A phenylalanine in a loop of the target stands out at this site, ringed by side chains from all three CDRs of a nanobody (VHH). The target is an OmpR/PhoB-type domain-containing protein from an unclassified Mesorhizobium. The structures here are computer models, and every effect on binding is predicted from them rather than measured.

Target sequence: MIACPLCKAAVGVPALADLLVSRGIRGLEASILGAVWKGKGMPVSTERLFDAMYADDPDGGPSPTRMYLTFNKALARLNSLLDGSGVSVIAVGFRQGYRLALSMGE

Starting nanobody: DVQLVESGGGSVQAGGSLRLSCAASGKHTNFLVMGWFRQAPGKEREGVAAGSSDGSSTYYADSVKGRFTVSLDNAENTVYLQMNSLKPEDTALYYCAANYVDYIPDRGSEFYLYWGQGTQVTVSS

This is the structural model for those sequences.
Amino acid sequence: MIACPLCKAAVGVPALADLLVSRGIRGLEASILGAVWKGKGMPVSTERLFDAMYADDPDGGPSPTRMYLTFNKALARLNSLLDGSGVSVIAVGFRQGYRLALSMGE
Amino acid sequence: DVQLVESGGGSVQAGGSLRLSCAASGKHTNFLVMGWFRQAPGKEREGVAAGSSDGSSTYYADSVKGRFTVSLDNAENTVYLQMNSLKPEDTALYYCAANYVDYIPDRGSEFYLYWGQGTQVTVSS
């Protein structure tokens, strides 16, 4: 057993706010990270992530195709910003949602 | 960073077979969709085949259905394209592509974030 969910405080996971500031995570990337953080290691659906990304948009966001394109780029950038933090956002599987993952240091 | 490396291209006579491979390496290789595109001289790049990481969804261009088979090996972050009954019109530079989203576009090359350098497939009469 290698992975440690967020609910195991002994792993030393940083506070979300500290991670956002220290890694310069803003905009859609911050919305994605915040949404998976609220999932506490459980999968968060793509639809819920889109809801979080466009929560302040009175029209509900762009077209579905545009949402997927934007999410693809935002997720890649988010994980790049998180490199070395011990935290990443991973897909659970095709259409199975996304969750936080903790990387075990060696 | 992510790197996609294709292999298996070459020259073959019409009716022959080739198997292309594309291995992803680097950080964050947990892709949900990988696929194949091709571009012949003087033509636009076109989608050939794509598959989801769990094998539940696939896409094939009409021109290759029944002849080509895409498959993914999640453990090795590798996608394959088995090409049978090859025709001269299959001659092209074949590209591997990957993305993180749970959607398989039928034609949208802009949907894929990462691309390989391509491997040449030449089918002679």

Numbering is sequential along each chain, not by an antibody scheme. The binder's Leu32, Val33, Ser52, Asp54, Ser57, Asp102 and Ile104 surround that phenylalanine, target Phe94. CDR3 also lies along the target helix bearing Tyr68, Leu69 and Asn72, while CDR1 reaches target Asn79, Asp83 and Ala91. Each variant changes the running best, initially the starting nanobody, and is compared with it.

The predicted binding call for Asp102Asn/Phe111Tyr, both in CDR3, is a large loss. Asp102 hydrogen-bonds to target Thr46 and lies against Phe94 and Arg95, while Phe111 covers target Leu69. The variant has no reliable docked model. Losing a negative charge beside an arginine could be costly, as could adding a hydroxyl beside a leucine, but the effects cannot be separated.

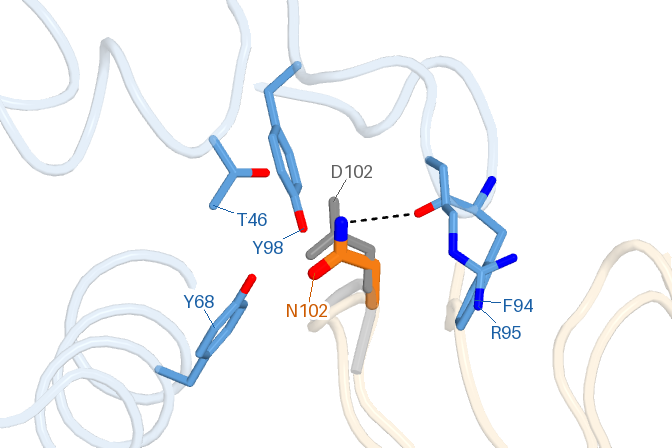
Asp102Asn near target Thr46, Phe94 and Arg95, with the old side chain gray, the new one orange and target residues blue. Throughout, dashed lines are the polar contacts of just the one model drawn; the discussion ignores those that don't recur across predictions.

Val33Trp/Tyr114Trp is predicted to be strongly destabilizing for binding. Val33 in CDR1 touches target Phe94, and Tyr114 in CDR3 only grazes Ala76. With both enlarged, the complex cannot be modelled with confidence. An indole may overcrowd the ring around Phe94, though either change could be responsible.

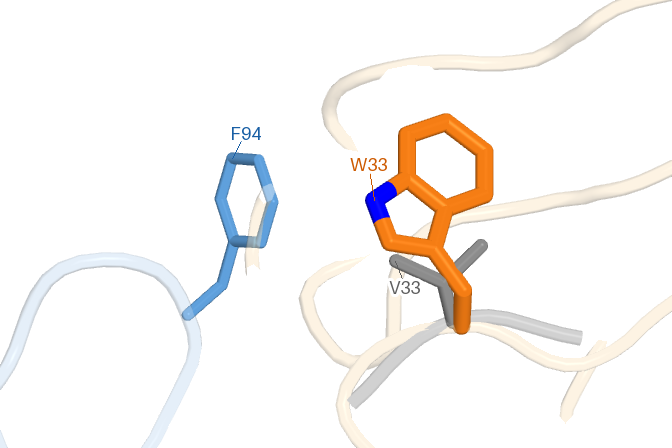
Val33Trp beside target Phe94.

The Asp102Val variant, modelled with the target, is seemingly a much weaker binder. No dependable arrangement emerges. Valine can neither hydrogen-bond to target Thr46 through its side chain nor complement the charge of Arg95. Since this change comes alone, it suggests that the aspartate's polar chemistry matters.

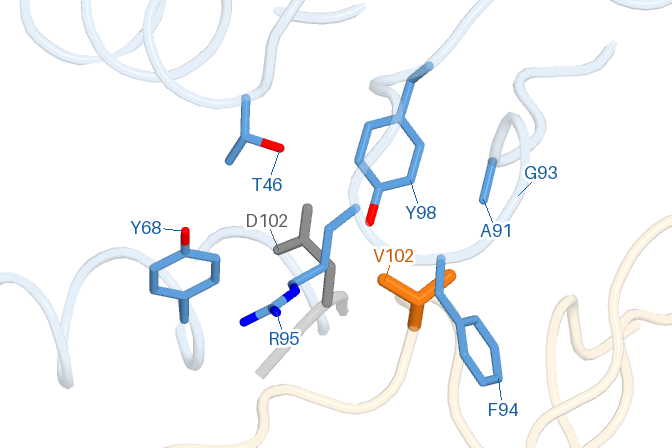
Asp102Val among target Thr46, Phe94 and Arg95.

Asn99Tyr is computed to be highly unfavorable for binding. Asn99 in CDR3 just brushes target Asn72, and with tyrosine there the nanobody has no convincing placement. The likely trouble is too little room for an aromatic ring so close to the helix.

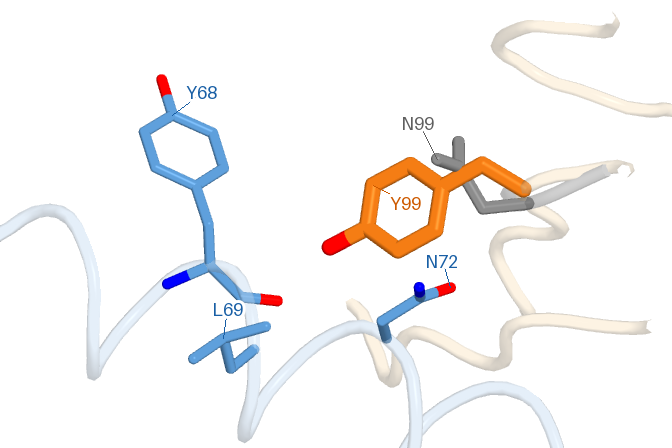
Asn99Tyr laid onto the earlier design's pose, near target Tyr68, Leu69 and Asn72.

For Tyr114Gly, the model expects binding to fall. The tyrosine's faint contact with target Ala76 disappears, and the effects spread. Binder Tyr103 gains a hydrogen bond to target Thr65, but Leu32, Val33 and Tyr100 lose their respective contacts with target Tyr98, Phe94 and Leu75. Tyr114 may therefore support the shape of the binding loops.

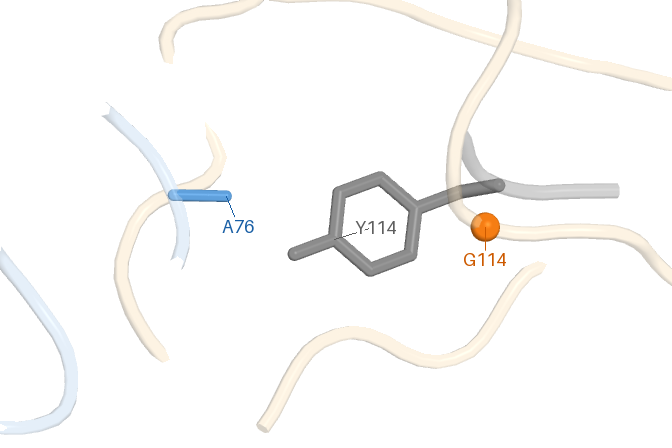
Tyr114Gly near target Ala76.

The Ile104Val variant shows better predicted binding. Both side chains sit against target Phe94 from CDR3, and elsewhere binder Val101 loses contact with target Phe71. Valine, one carbon smaller, may fit the crowded ring more easily, but the contacts do not explain the gain. This variant becomes the running best.

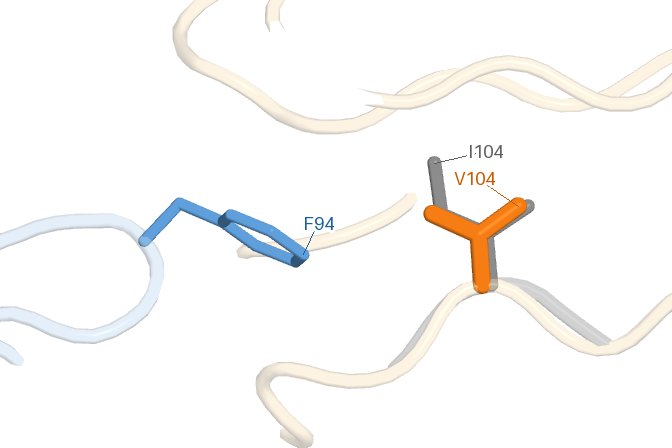
Ile104Val against target Phe94.

The predicted call for Asn30Tyr/Glu110Met is a loss of binding. In the running best, Asn30 of CDR1 only skims target Ile90 and Ala91, whereas tyrosine rests on Ile90. Methionine keeps the contact that Glu110 of CDR3 makes with target Leu69. Binder Asp102, however, loses a backbone hydrogen bond to target Arg95. Added hydrophobic surface brings no net benefit here, and neither change can be singled out.

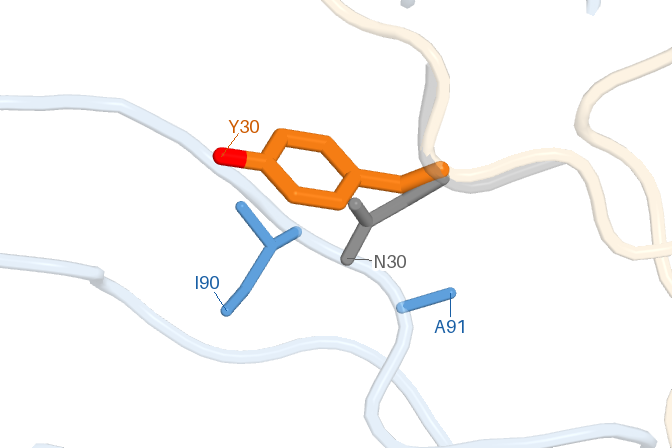
Asn30Tyr beside target Ile90 and Ala91.

Phe111Gly is destabilizing for binding in the model. The phenylalanine lies across target Thr65 and Leu69, and its backbone hydrogen-bonds to Asn72. Glycine keeps only a glancing contact with Asn72, and binder Asp102 now bonds to the backbone of target Arg95 instead of bonding through its own. The ring probably both covers the helix and holds its own backbone in place.

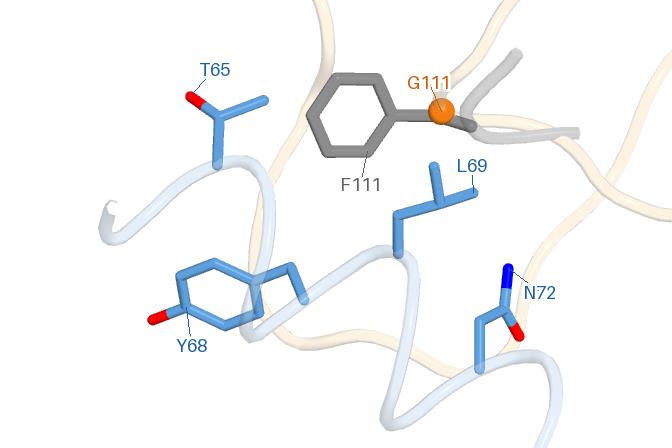
Phe111Gly over target Thr65, Tyr68, Leu69 and Asn72.

Modelled in the complex, Asn99Thr appears to be a stronger binder. Where asparagine hardly reaches target Asn72, threonine forms a hydrogen bond with it. A compact hydroxyl side chain seems to suit a space that tyrosine does not. The change joins Ile104Val in the running best.

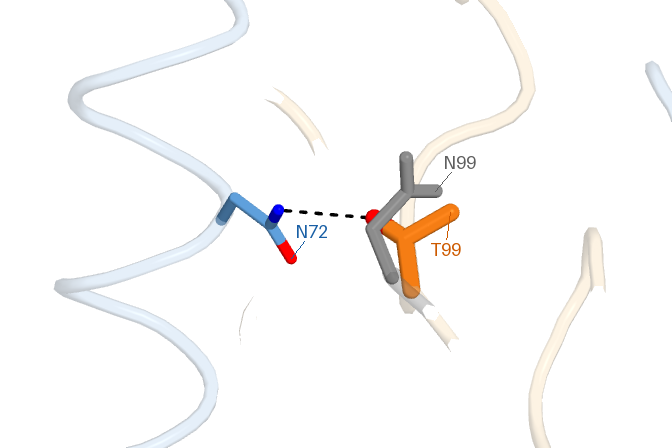
Asn99Thr next to target Asn72.

Thr99Ser/Asp106Gly is predicted to be favorable for binding. Serine keeps the hydrogen bond to target Asn72, and position 106 in CDR3 has no lasting target contact as either residue. The gain could come from shedding a methyl group, removing a charge or freeing the loop, and the contacts do not say which. Both changes are carried forward.

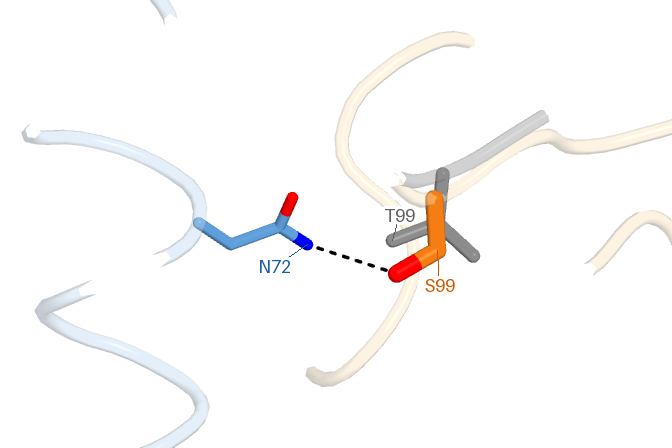
Thr99Ser next to target Asn72.

With Leu32Ile/Ser52Thr, binding is expected to fall. Isoleucine in CDR1 retains leucine's contacts with target Ala91, Gly93 and Phe94 but misses Tyr98. Threonine in CDR2 touches Phe94, as serine does. Binder Val33 and Ser57 come away from Phe94, and Asp102 loses its backbone bond to target Arg95. Both new side chains branch near the backbone, and either might disturb the close fit.

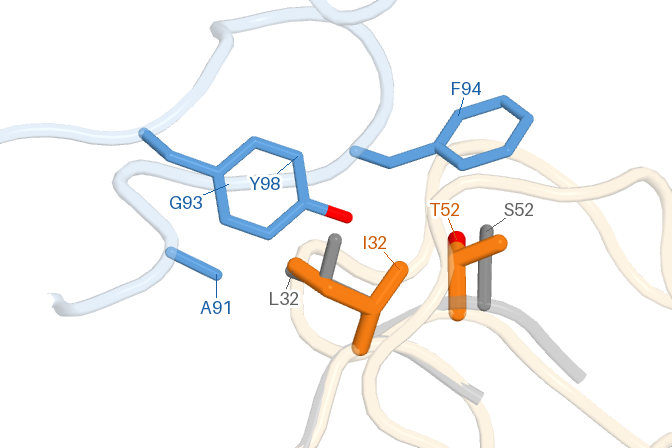
Leu32Ile/Ser52Thr around target Ala91, Gly93, Phe94 and Tyr98.

The Asn30Ile variant shows essentially unchanged binding in the model. Asparagine, which in the current running best hydrogen-bonds to the backbone of target Ala91, gives way to a hydrophobic contact with Ile90. The trade seems about even, and Asn30 stays.

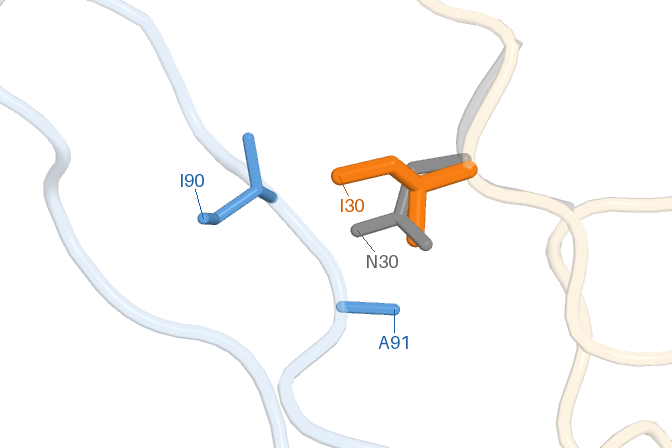
Asn30Ile beside target Ile90 and Ala91.

The computed binding call for His28Asn is a loss. His28 in CDR1 leans on target Asn79 and hydrogen-bonds to Asp83. The shorter asparagine only brushes Asn79, Val89 and Ile90, although binder Lys27 gains a contact with Asp83. Histidine's ring probably supplies reach and surface that the amide lacks.

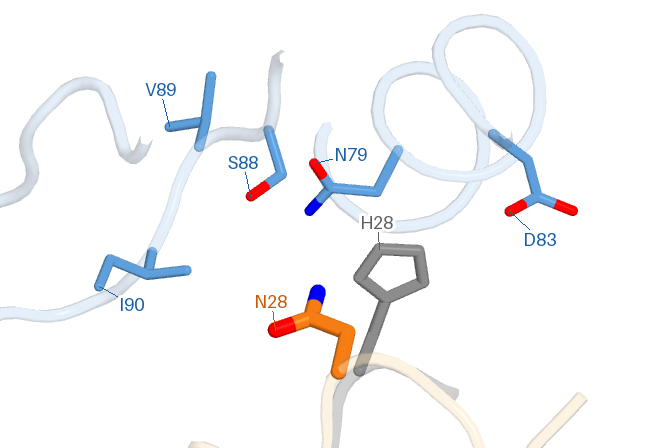
His28Asn near target Asn79, Asp83, Val89 and Ile90.

Glu110Ile is predicted to be severely destabilizing for binding. Glu110 lies against target Leu69, so a hydrophobic replacement looks reasonable, yet the variant cannot be docked with confidence. Methionine keeps that contact in the earlier paired change, so isoleucine's branching may distort the loop. The lost charge could matter in both cases.

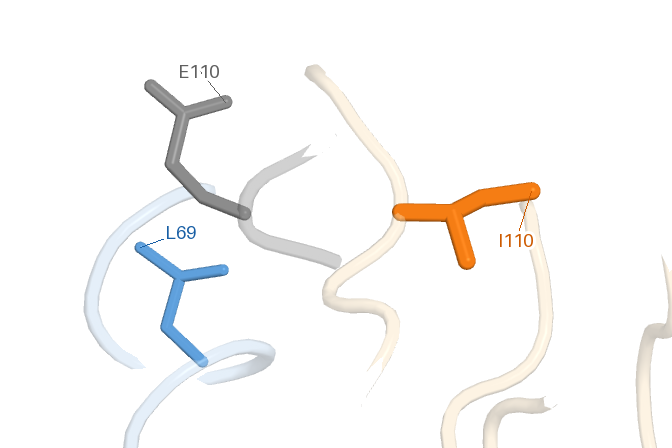
Glu110Ile laid onto the earlier design's pose, beside target Leu69.

The Val101Glu variant looks like a far weaker binder when modelled. Val101 in CDR3 nestles against target Tyr68 and Asn72, and glutamate leaves no trustworthy complex. It probably forces a longer, charged side chain into a snug spot with no countercharge.

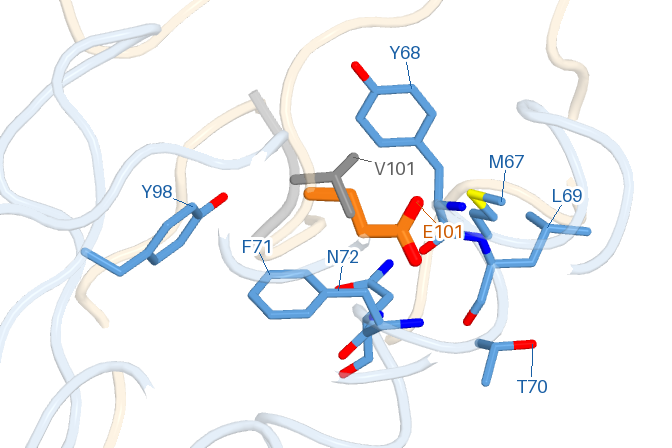
Val101Glu laid onto the earlier design's pose, among target Tyr68, Phe71, Asn72 and Tyr98.

Tyr112Ser is computed to be very unfavorable for binding. Tyr112 in CDR3 has only a marginal contact with target Asn72, yet serine leaves the nanobody without a reliable placement. Target contacts do not account for this. Like Tyr114, the ring may brace CDR3 itself.

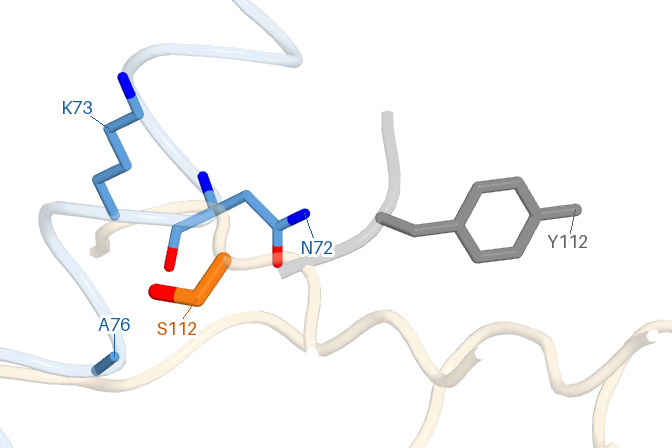
Tyr112Ser laid onto the earlier design's pose, near target Asn72, Lys73 and Ala76.

For Leu32Tyr, the model expects binding to fall sharply. Tyrosine still meets target Ala91, Gly93 and Phe94 but, like isoleucine, loses Tyr98. Binder Val33 and Val104 part from Phe94, and Asp102's backbone bond to target Arg95 goes too. The position appears to need leucine's particular shape, with a larger ring displacing its neighbors.

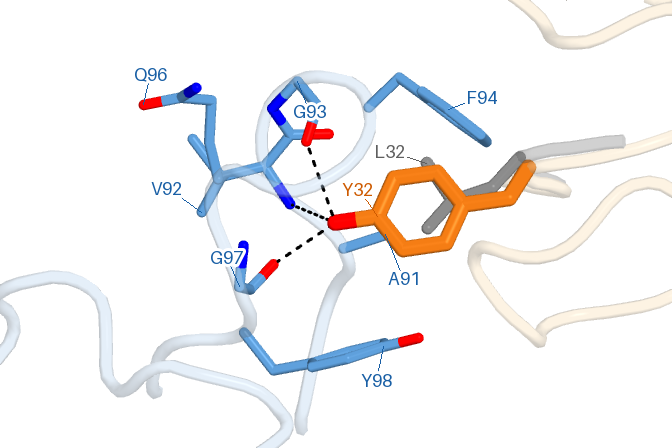
Leu32Tyr among target Ala91, Gly93, Phe94 and Tyr98.

The best design overall is the starting nanobody with Asn99Ser/Ile104Val/Asp106Gly. It is predicted to bind far better than the start, and its interface is modelled with confidence.

Final nanobody: DVQLVESGGGSVQAGGSLRLSCAASGKHTNFLVMGWFRQAPGKEREGVAAGSSDGSSTYYADSVKGRFTVSLDNAENTVYLQMNSLKPEDTALYYCAASYVDYVPGRGSEFYLYWGQGTQVTVSS

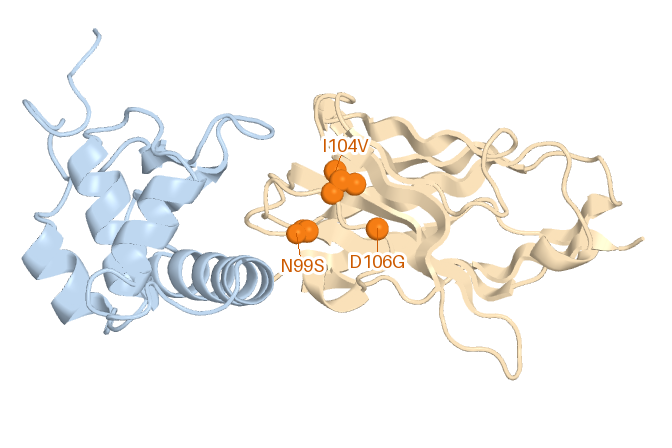
The whole final complex, with the target pale blue, the binder pale orange and side chains that differ from the start as orange spheres.

Around target Phe94, the predictions favor a close ring of modest side chains: binder Leu32, which also reaches target Tyr98, along with Val33, Val104 and the CDR2 residues Ser52, Asp54 and Ser57. They favor aspartate at binder position 102, bonded to target Thr46 and lying beside Arg95.

Along the helix, the models prefer a small hydroxyl side chain at binder position 99 to bond with target Asn72, which the backbones of Tyr100 and Phe111 also engage. Valine at 101 and phenylalanine at 111 cover target Tyr68 and Leu69, and glutamate is the preferred residue tried at 110. At the CDR1 edge, His28 bonds to target Asp83, which also forms a salt bridge with Lys27 in the final model. Position 30 accepts asparagine or isoleucine.

The predictions argue against aromatic bulk at binder positions 32 and 99, a negative charge at 101, a hydrophobic residue at 102 and isoleucine at 110. They also argue against stripping the rings from Tyr112 and Tyr114, however little these touch the target.